# Fitting a helical minibinder to FliT

A binder for the flagellar protein FliT, from Nitrosomonadaceae, faced a problem of mixed chemistry. The helices at this site placed leucine, valine and tryptophan side chains among glutamates and arginines. Covering nonpolar surface releases ordered water, but covering a charge is costly unless it finds a partner.

Target sequence: MMMTSAENLAVFQSLSDLTGEMREAAQGSEWDRLAGLERRCAALVAQLESAEAVRLPQDMQRQKVELIHKILADDAAIREYTEPWIRQVQALLGTASRSRCVRQAYESGAWNF

Starting binder, 63 residues: MDIEEEIEAMKRRIKQILKELKELIENPDDPKSKVYLQLRKQVPAIGGVLNRFFSLIIIEYNS

Computed backbone of the complex, before any changes:
């Protein structure tokens, strides 16, 4: 699929807007909203993957680089916000899975009485 | 850790979480089981999020 320079830059702008929303969703632990936003990002990434490389004028290339840097910063923040939740899930499940000591999982997680 | 290693590590974490959830879901009407079922629905979507942007970097870095 062929894209103009303007269309290519517009896709990166849309990705930057979406990653900003995803960062907000992750910070607020809105996991279902994050999943919906991710599917929209996946569609845009697939569009870029299917397209031929596009040579951009220098001004547009600089804008695209700035957008990519923001997208990567948002990605890093999203990973930072989701990592504690994933670790909590792994800890809850890992104790139960590693041993038949279901009581250890309850003692370490939900049963501090 | 490089981009490819992070992607593979996250895939392994998600796969392991789903495997453990399958083994722990014994009684869907148990309140604990409902927490595990909720996690089973949420984790794959979050795993997709965490892997997506590495694909974008690879496309642009290699182009």
């Amino acid at each position: 699929m062929m894209m103009t320079s303007a269309e290519n830059l517009a896709v990166f702008q849309s990705l930057s807007d979406l990653t900003g929303e995803m960062r907000e969703a992750a910070q607020g632990s809105e996991w279902d909203r994050l999943a919906g936003l991710e599917r929209r990002c996946a569609a845009l990434v697939a569009q870029l993957e299917s397209a031929e490389a596009v040579r951009l004028p220098q001004d547009m290339q600089r804008q695209k680089v700035e957008l990519i840097h923001k997208i990567l910063a948002d990605d890093a923040a999203i990973r930072e916000y989701t990592e504690p939740w994933i670790r909590q899930v792994q800890a809850l499940l890992g104790t139960a899975s590693r041993s038949r000591c279901v009581r250890q999982a309850y003692e370490s997680g939900a049963w501090n009485f | 850790m490089d981009i490819e290693e992070e992607i593979e590590a996250m895939k392994r974490r998600i796969k392991q979480i789903l495997k453990e959830l399958k083994e722990l879901i014994e009684n869907p009407d148990d309140p604990k089981s409902k927490v595990y079922l909720q996690l089973r629905k949420q984790v794959p979507a979050i795993g997709g999020v965490l892997n997506r942007f590495f694909s974008l970097i690879i496309i642009e870095y290699n182009s």

The binder's first helix lay along the target from Arg79 to Ala96, while its second crossed the target's Trp85 and Glu38 and continued toward Ile68. All structures were computed, and every statement about binding rests on a prediction rather than a measurement. Each design was made from the best one so far, called the parent, and compared with it.

## Y36Q

The Y36Q substitution was predicted to weaken binding. Tyr36, in the binder's second helix, had rested against the target's Leu92 and Leu93. Glutamine offers a polar amide in place of a broad ring and probably covered these leucines less well, although the design could not be placed reliably on the target. The parent was kept.

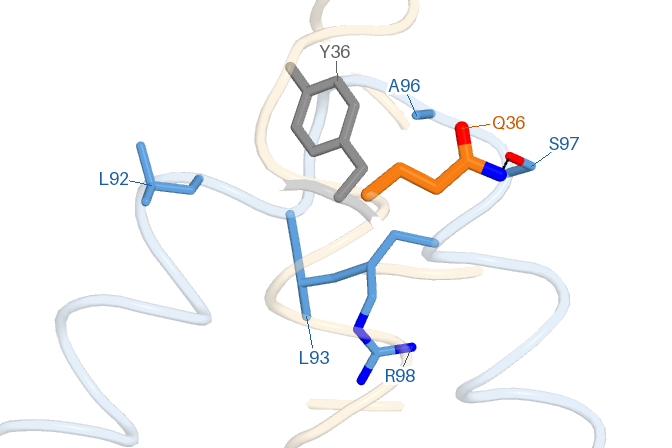
Y36Q near the target's Leu92 and Leu93, with the old side chain gray, the new one orange and target residues blue. Throughout, dashed lines are the polar contacts of just the one model drawn; the description keeps to bonds found in a majority of the models.

## E20V/V49I

Weaker binding was also predicted for E20V/V49I. In the parent, first-helix Glu20 had touched the target's Leu93, and second-helix Val49 its Glu38. Valine shortened one side chain and removed its charge, while isoleucine enlarged the other. With no dependable model of the complex, neither could be singled out, and both were dropped.

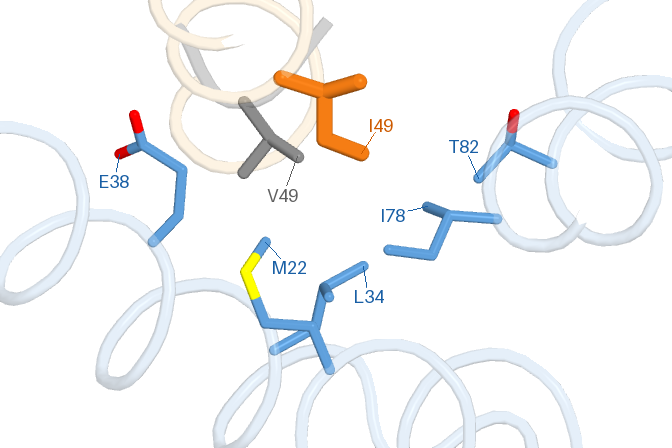
V49I with the target's Leu34, Glu38 and Ile78.

## G48A

G48A was predicted to strengthen binding. Gly48, in the binder's second helix, had only grazed the target's Glu38, whereas alanine packed against it. The added methyl group may have filled a small gap, and alanine also favors a helix more than glycine does. The binder's Ile46 gained contact with the target's Leu34. At the target's Arg79, a backbone hydrogen bond involving binder Leu50 appeared and a salt bridge from binder Glu6 disappeared. This design became the parent.

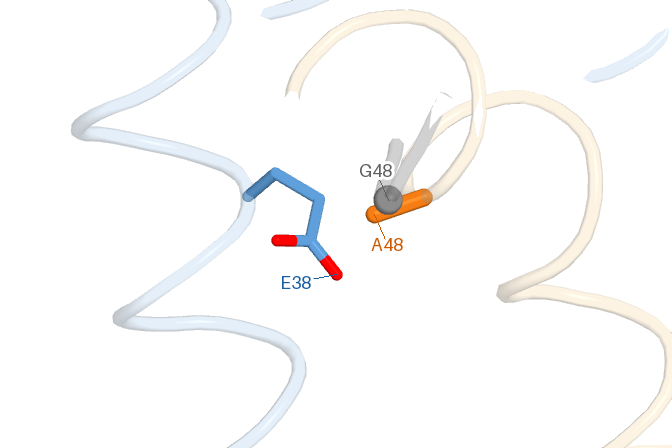
G48A beside the target's Glu38.

## E20L/K32V

Combining E20L with K32V was predicted to weaken binding greatly, and the pair was discarded. The binder's Glu20 had lain against the target's Leu93, while Lys32, in a binder loop, had no lasting contact. Leucine might seem a natural partner for Leu93, but no reliable binding arrangement emerged. Both designs that made position 20 nonpolar had fared worse, though each carried a second substitution.

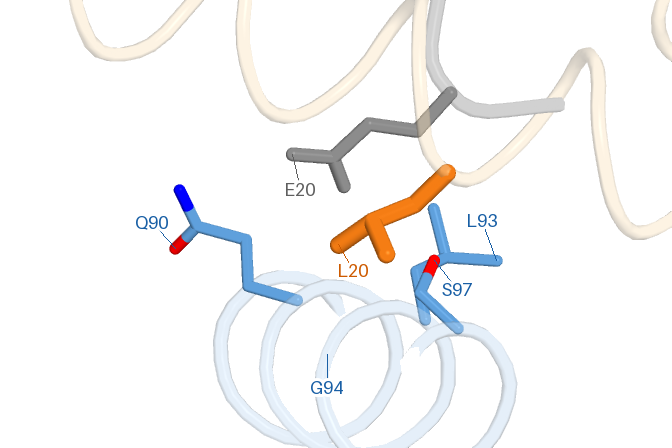
E20L laid onto the parent's pose, near the target's Gln90, Leu93 and Ser97.

## I17M/A48V

The prediction for I17M/A48V was much weaker binding. First-helix Ile17 had packed against the target's Val89, Gln90 and Leu93, and the binder's Ala48 against Glu38. Methionine is more flexible than isoleucine, and branched valine is bulkier than alanine and less suited to a helix. Either might have spoiled the fit, but the modelled complex was too uncertain to tell. Neither was retained.

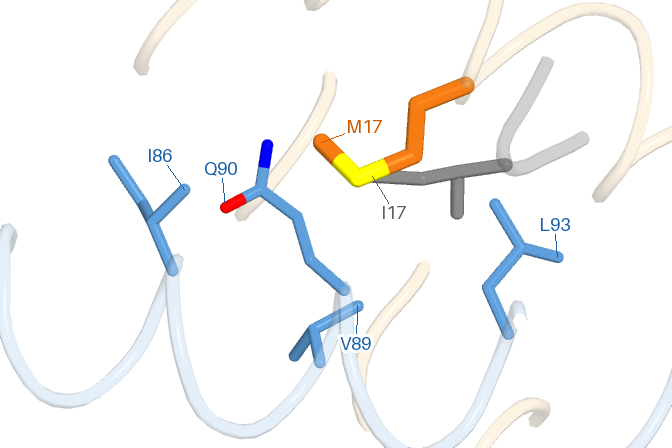
I17M with the target's Val89, Gln90 and Leu93.

## L39M

On its own, L39M was predicted to weaken binding sharply. Leu39, in the binder's second helix, had sat against the target's Trp85 and Val89. Methionine is similarly nonpolar, yet the design had no well-defined placement. This suggested that leucine's compact, branched shape mattered as well as its hydrophobicity, and Leu39 stayed.

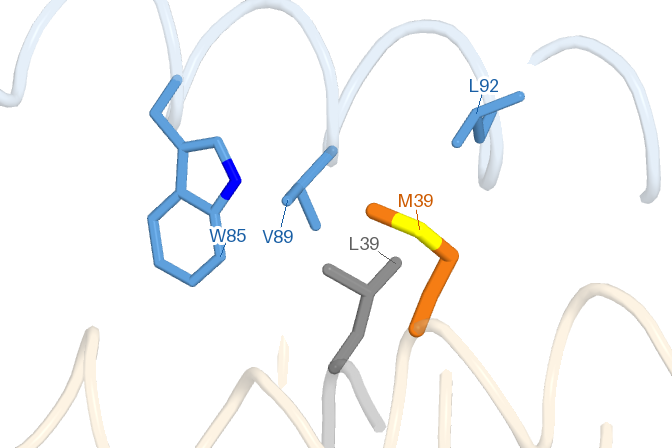
L39M with the target's Trp85, Val89 and Leu92.

## L24M/L50I

L24M/L50I was predicted to bind more weakly than the parent and was set aside. First-helix Leu24 had covered the target's Leu93 and Ala96. Second-helix Leu50 had packed against the target's Arg79 and shared a backbone hydrogen bond with it. Both substitutions preserved nonpolar character while altering shape, but without a trustworthy structure the cause remained open.

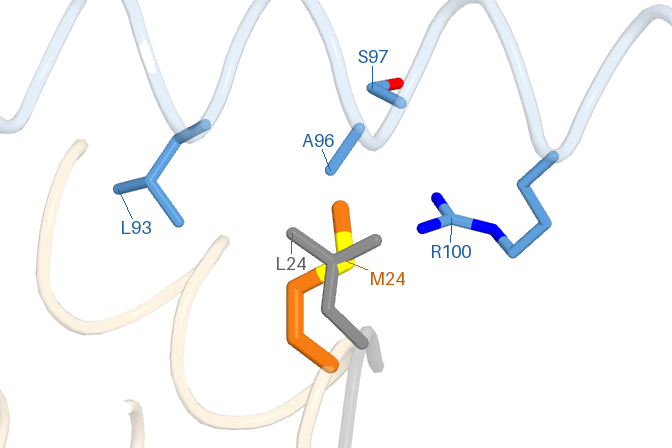
L24M with the target's Leu93, Ala96 and Arg100.

## I17G/A48K

A large loss of predicted binding strength followed I17G/A48K. Glycine removed the binder side chain that had met the target's Val89, Gln90 and Leu93, and may have loosened the first helix. Lysine at position 48 could in principle have paired with the target's Glu38, but no credible complex supported that idea. Ile17 and Ala48 were kept.

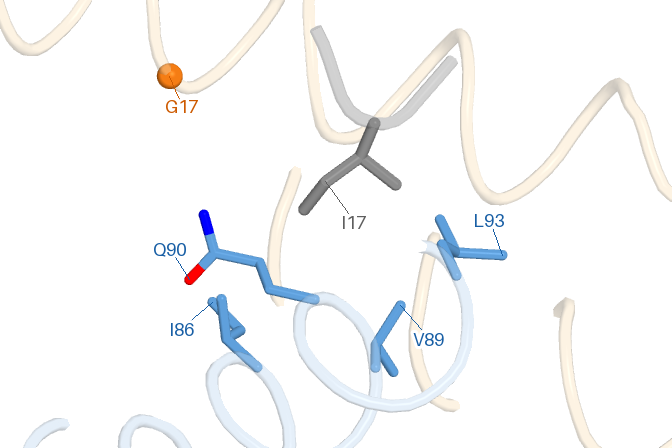
I17G laid onto the parent's pose, near the target's Val89, Gln90 and Leu93.

## I46L/E60I

I46L/E60I was predicted to strengthen binding greatly. Both positions lay in the binder's second helix. Ile46 had touched the target's Trp31, Leu34, Thr82 and Trp85, whereas Leu46 kept only Trp85. Glu60 had by then been packing against the target's Phe12 and forming a salt bridge with Lys64; Ile60 instead met Leu72, a suitably nonpolar partner.

The whole binder also shifted. Its Ile14 reached the target's Ile86, and its Asn27 and Asp29 reached Arg100, while contacts including that of binder Leu39 with target Trp85 were lost. The gain may have come from this overall reseating and could not be assigned to either substitution. Both were carried forward.

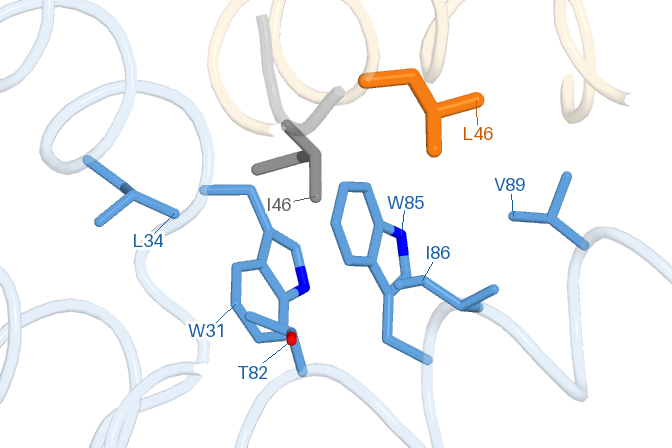
I46L among the target's Trp31, Leu34, Thr82 and Trp85.

## A45I/S63M

With A45I/S63M, binding was predicted to strengthen again. Second-helix Ala45 already touched the target's Trp31 and Trp85, and isoleucine offered those rings more nonpolar surface. At the binder's C-terminus, Ser63 had merely brushed the target's Gln61, Lys64 and Ile68, whereas methionine packed against Val65 and Ile68. Either could have helped by burying hydrophobic surface. The binder's Ile3 and Leu24 also gained the target's Leu72 and Arg100, respectively, while its Val49 left Trp85. This design became the parent.

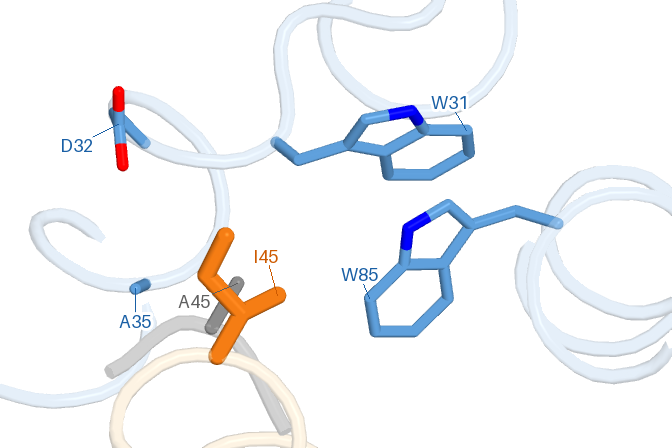
A45I with the target's Trp31, Ala35 and Trp85.

## S55R

S55R was predicted to weaken binding. Second-helix Ser55 had touched the target's Val45. Arginine kept that contact, added Ala42 and formed a salt bridge with Glu38. However, the binder's Asn51 lost its hydrogen bond and packing with Glu38, and its Val35 left the target's Leu92. Arginine seemed to displace an existing partner of Glu38 in an unprofitable exchange, so serine remained.

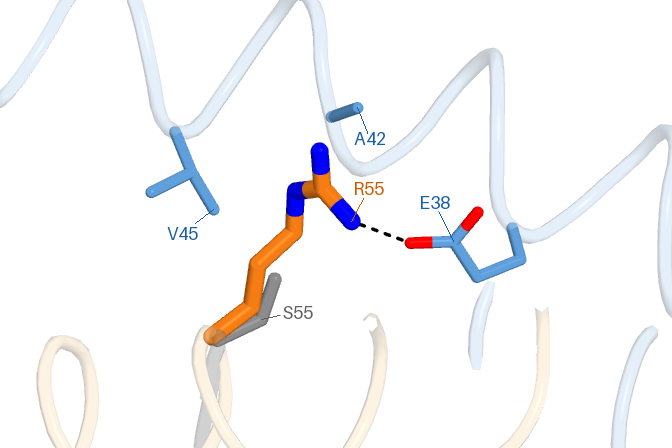
S55R with the target's Glu38, Ala42 and Val45.

## M10D/Q42N

Predicted binding weakened with M10D/Q42N, and neither substitution was kept. First-helix Met10 had skimmed the target's Ile86, and aspartate only skimmed Arg79. Second-helix Gln42 had packed against the target's Trp85 and Val89 and hydrogen-bonded to Trp85. Asparagine retained the packing but lost the bond, plausibly because it is one methylene shorter. The binder also lost Glu6's salt bridge to target Arg79, present again in the parent, and Arg13's hydrogen bond to target Gln90.

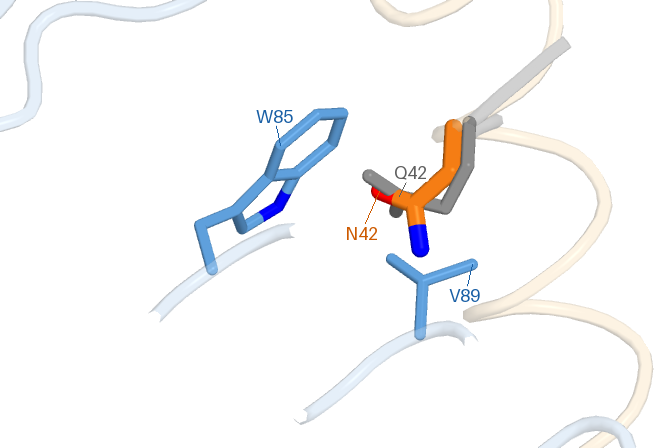
Q42N with the target's Trp85 and Val89.

## I7K

The single substitution I7K was predicted to weaken binding severely. Neither isoleucine nor lysine at this first-helix position held a steady contact with the target. Elsewhere, the binder's Ile3, Ile14 and Leu24 lost the target's Leu72, Ile86 and Ala96, respectively, although its Met10 and Ile17 gained packing. Lysine may have disturbed how the first helix sat, but the contacts did not account for so large an effect. Ile7 was retained.

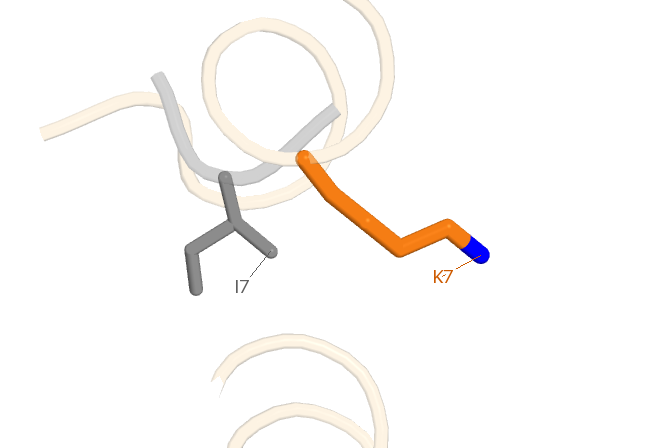
I7K, with no target residue close enough to be drawn.

## I7K/M10D

I7K/M10D was likewise predicted to weaken binding, though less drastically than I7K alone. The binder's Lys7 now approached the target's Arg79, bringing like charges together, and Asp10 had no persistent target contact. Binder residues Ile3, Glu6 and Arg13 lost their links to the target's Leu72, Arg79 and Gln90, respectively. Aspartate might have partly offset the lysine's charge one helical turn away, but the parent still prevailed.

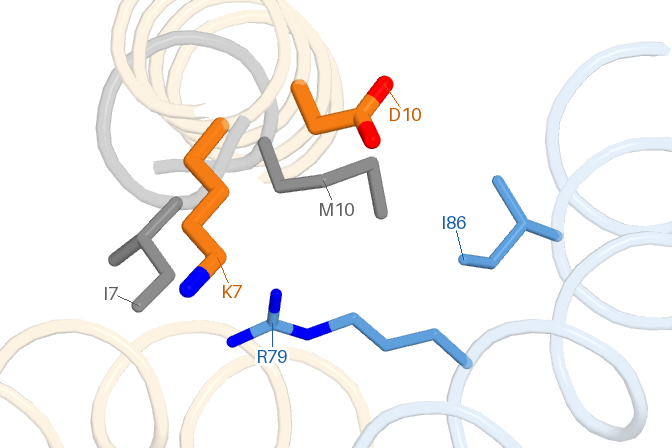
M10D and I7K near the target's Arg79 and Ile86.

## E6Q/S55R

For E6Q/S55R, the computed outcome was weaker binding. Neutralizing first-helix Glu6 reduced its salt bridge with the target's Arg79 to a glancing contact. The binder's Arg55 again paired with the target's Glu38 while Asn51 lost hold of it, and binder Leu56 gained contact with target Leu72. Because S55R had been unfavorable alone, the cost of E6Q was unclear. Both were dropped.

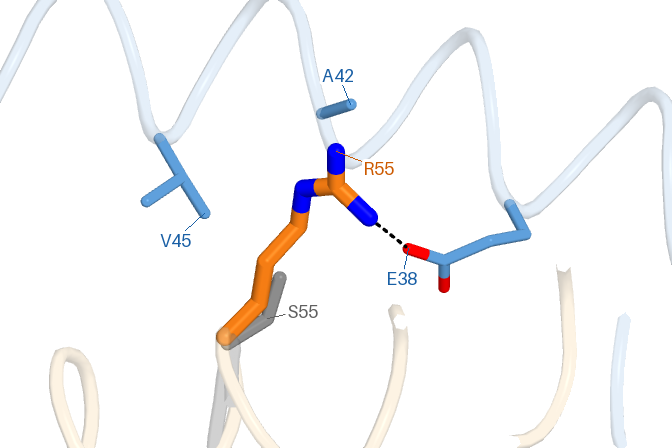
S55R beside the target's Glu38, Ala42 and Val45.

## I7K/Q42N

I7K/Q42N was predicted to bind far more weakly, leaving the parent unchanged. It placed lysine at a binder position with no steady target contact and shortened the glutamine that had hydrogen-bonded to the target's Trp85. The complex could not be modelled with confidence. I7K alone had caused a large drop, so this result said little about Q42N.

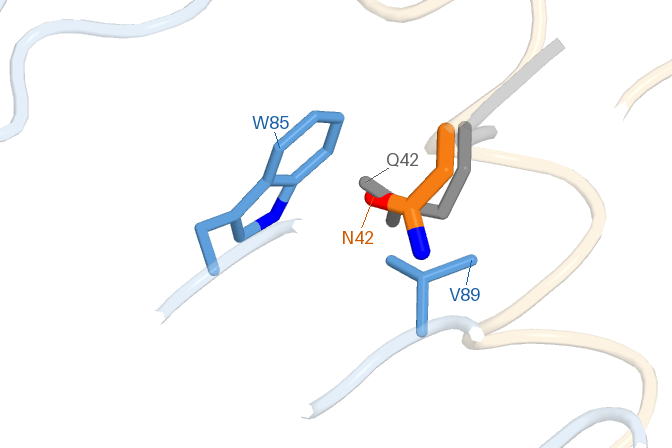
Q42N beside the target's Trp85 and Val89.

## What FliT wants from a binder

The best design carried A45I/I46L/G48A/E60I/S63M. It had a confidently modelled interface and was predicted to bind far more strongly than the starting binder.

Final sequence: MDIEEEIEAMKRRIKQILKELKELIENPDDPKSKVYLQLRKQVPILGAVLNRFFSLIIIIYNM

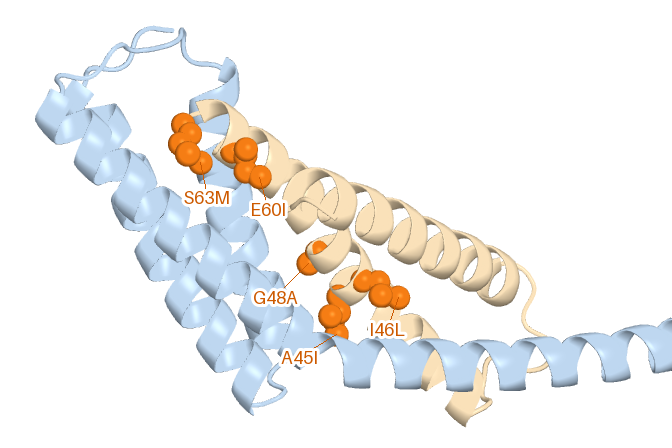
The final complex, with the target pale blue, the binder pale orange and side chains that differ from the start as orange spheres.

The predictions favored nonpolar coverage of three target patches. Trp31 and Trp85 were met by the binder's Ile45, with Leu46 also on Trp85. Val65, Ile68 and Leu72 were covered by the binder's Ile59, Ile60 and Met63. Leu92, Leu93 and Ala96 were covered by binder residues including Leu21, Leu24, Val35 and Leu39. Beside the target's Glu38, a small alanine was preferred to glycine at binder position 48.

Polar groups complemented this packing. The binder's Glu6, Arg13, Asp29 and Arg52 formed salt bridges with the target's Arg79, Glu83, Arg103 and Asp75, respectively, while its Gln42 and Asn51 hydrogen-bonded to the target's Trp85 and Glu38.

The predictions argued against lysine at binder position 7 and arginine at 55, and, in the earlier pose, against glutamine at 36 and methionine at 39. Replacing the binder's Ile17, Glu20 or Gln42 was disfavored only in combinations, so that evidence was weaker. Overall, they favored well-fitted hydrophobic side chains and intact polar partnerships over added charge.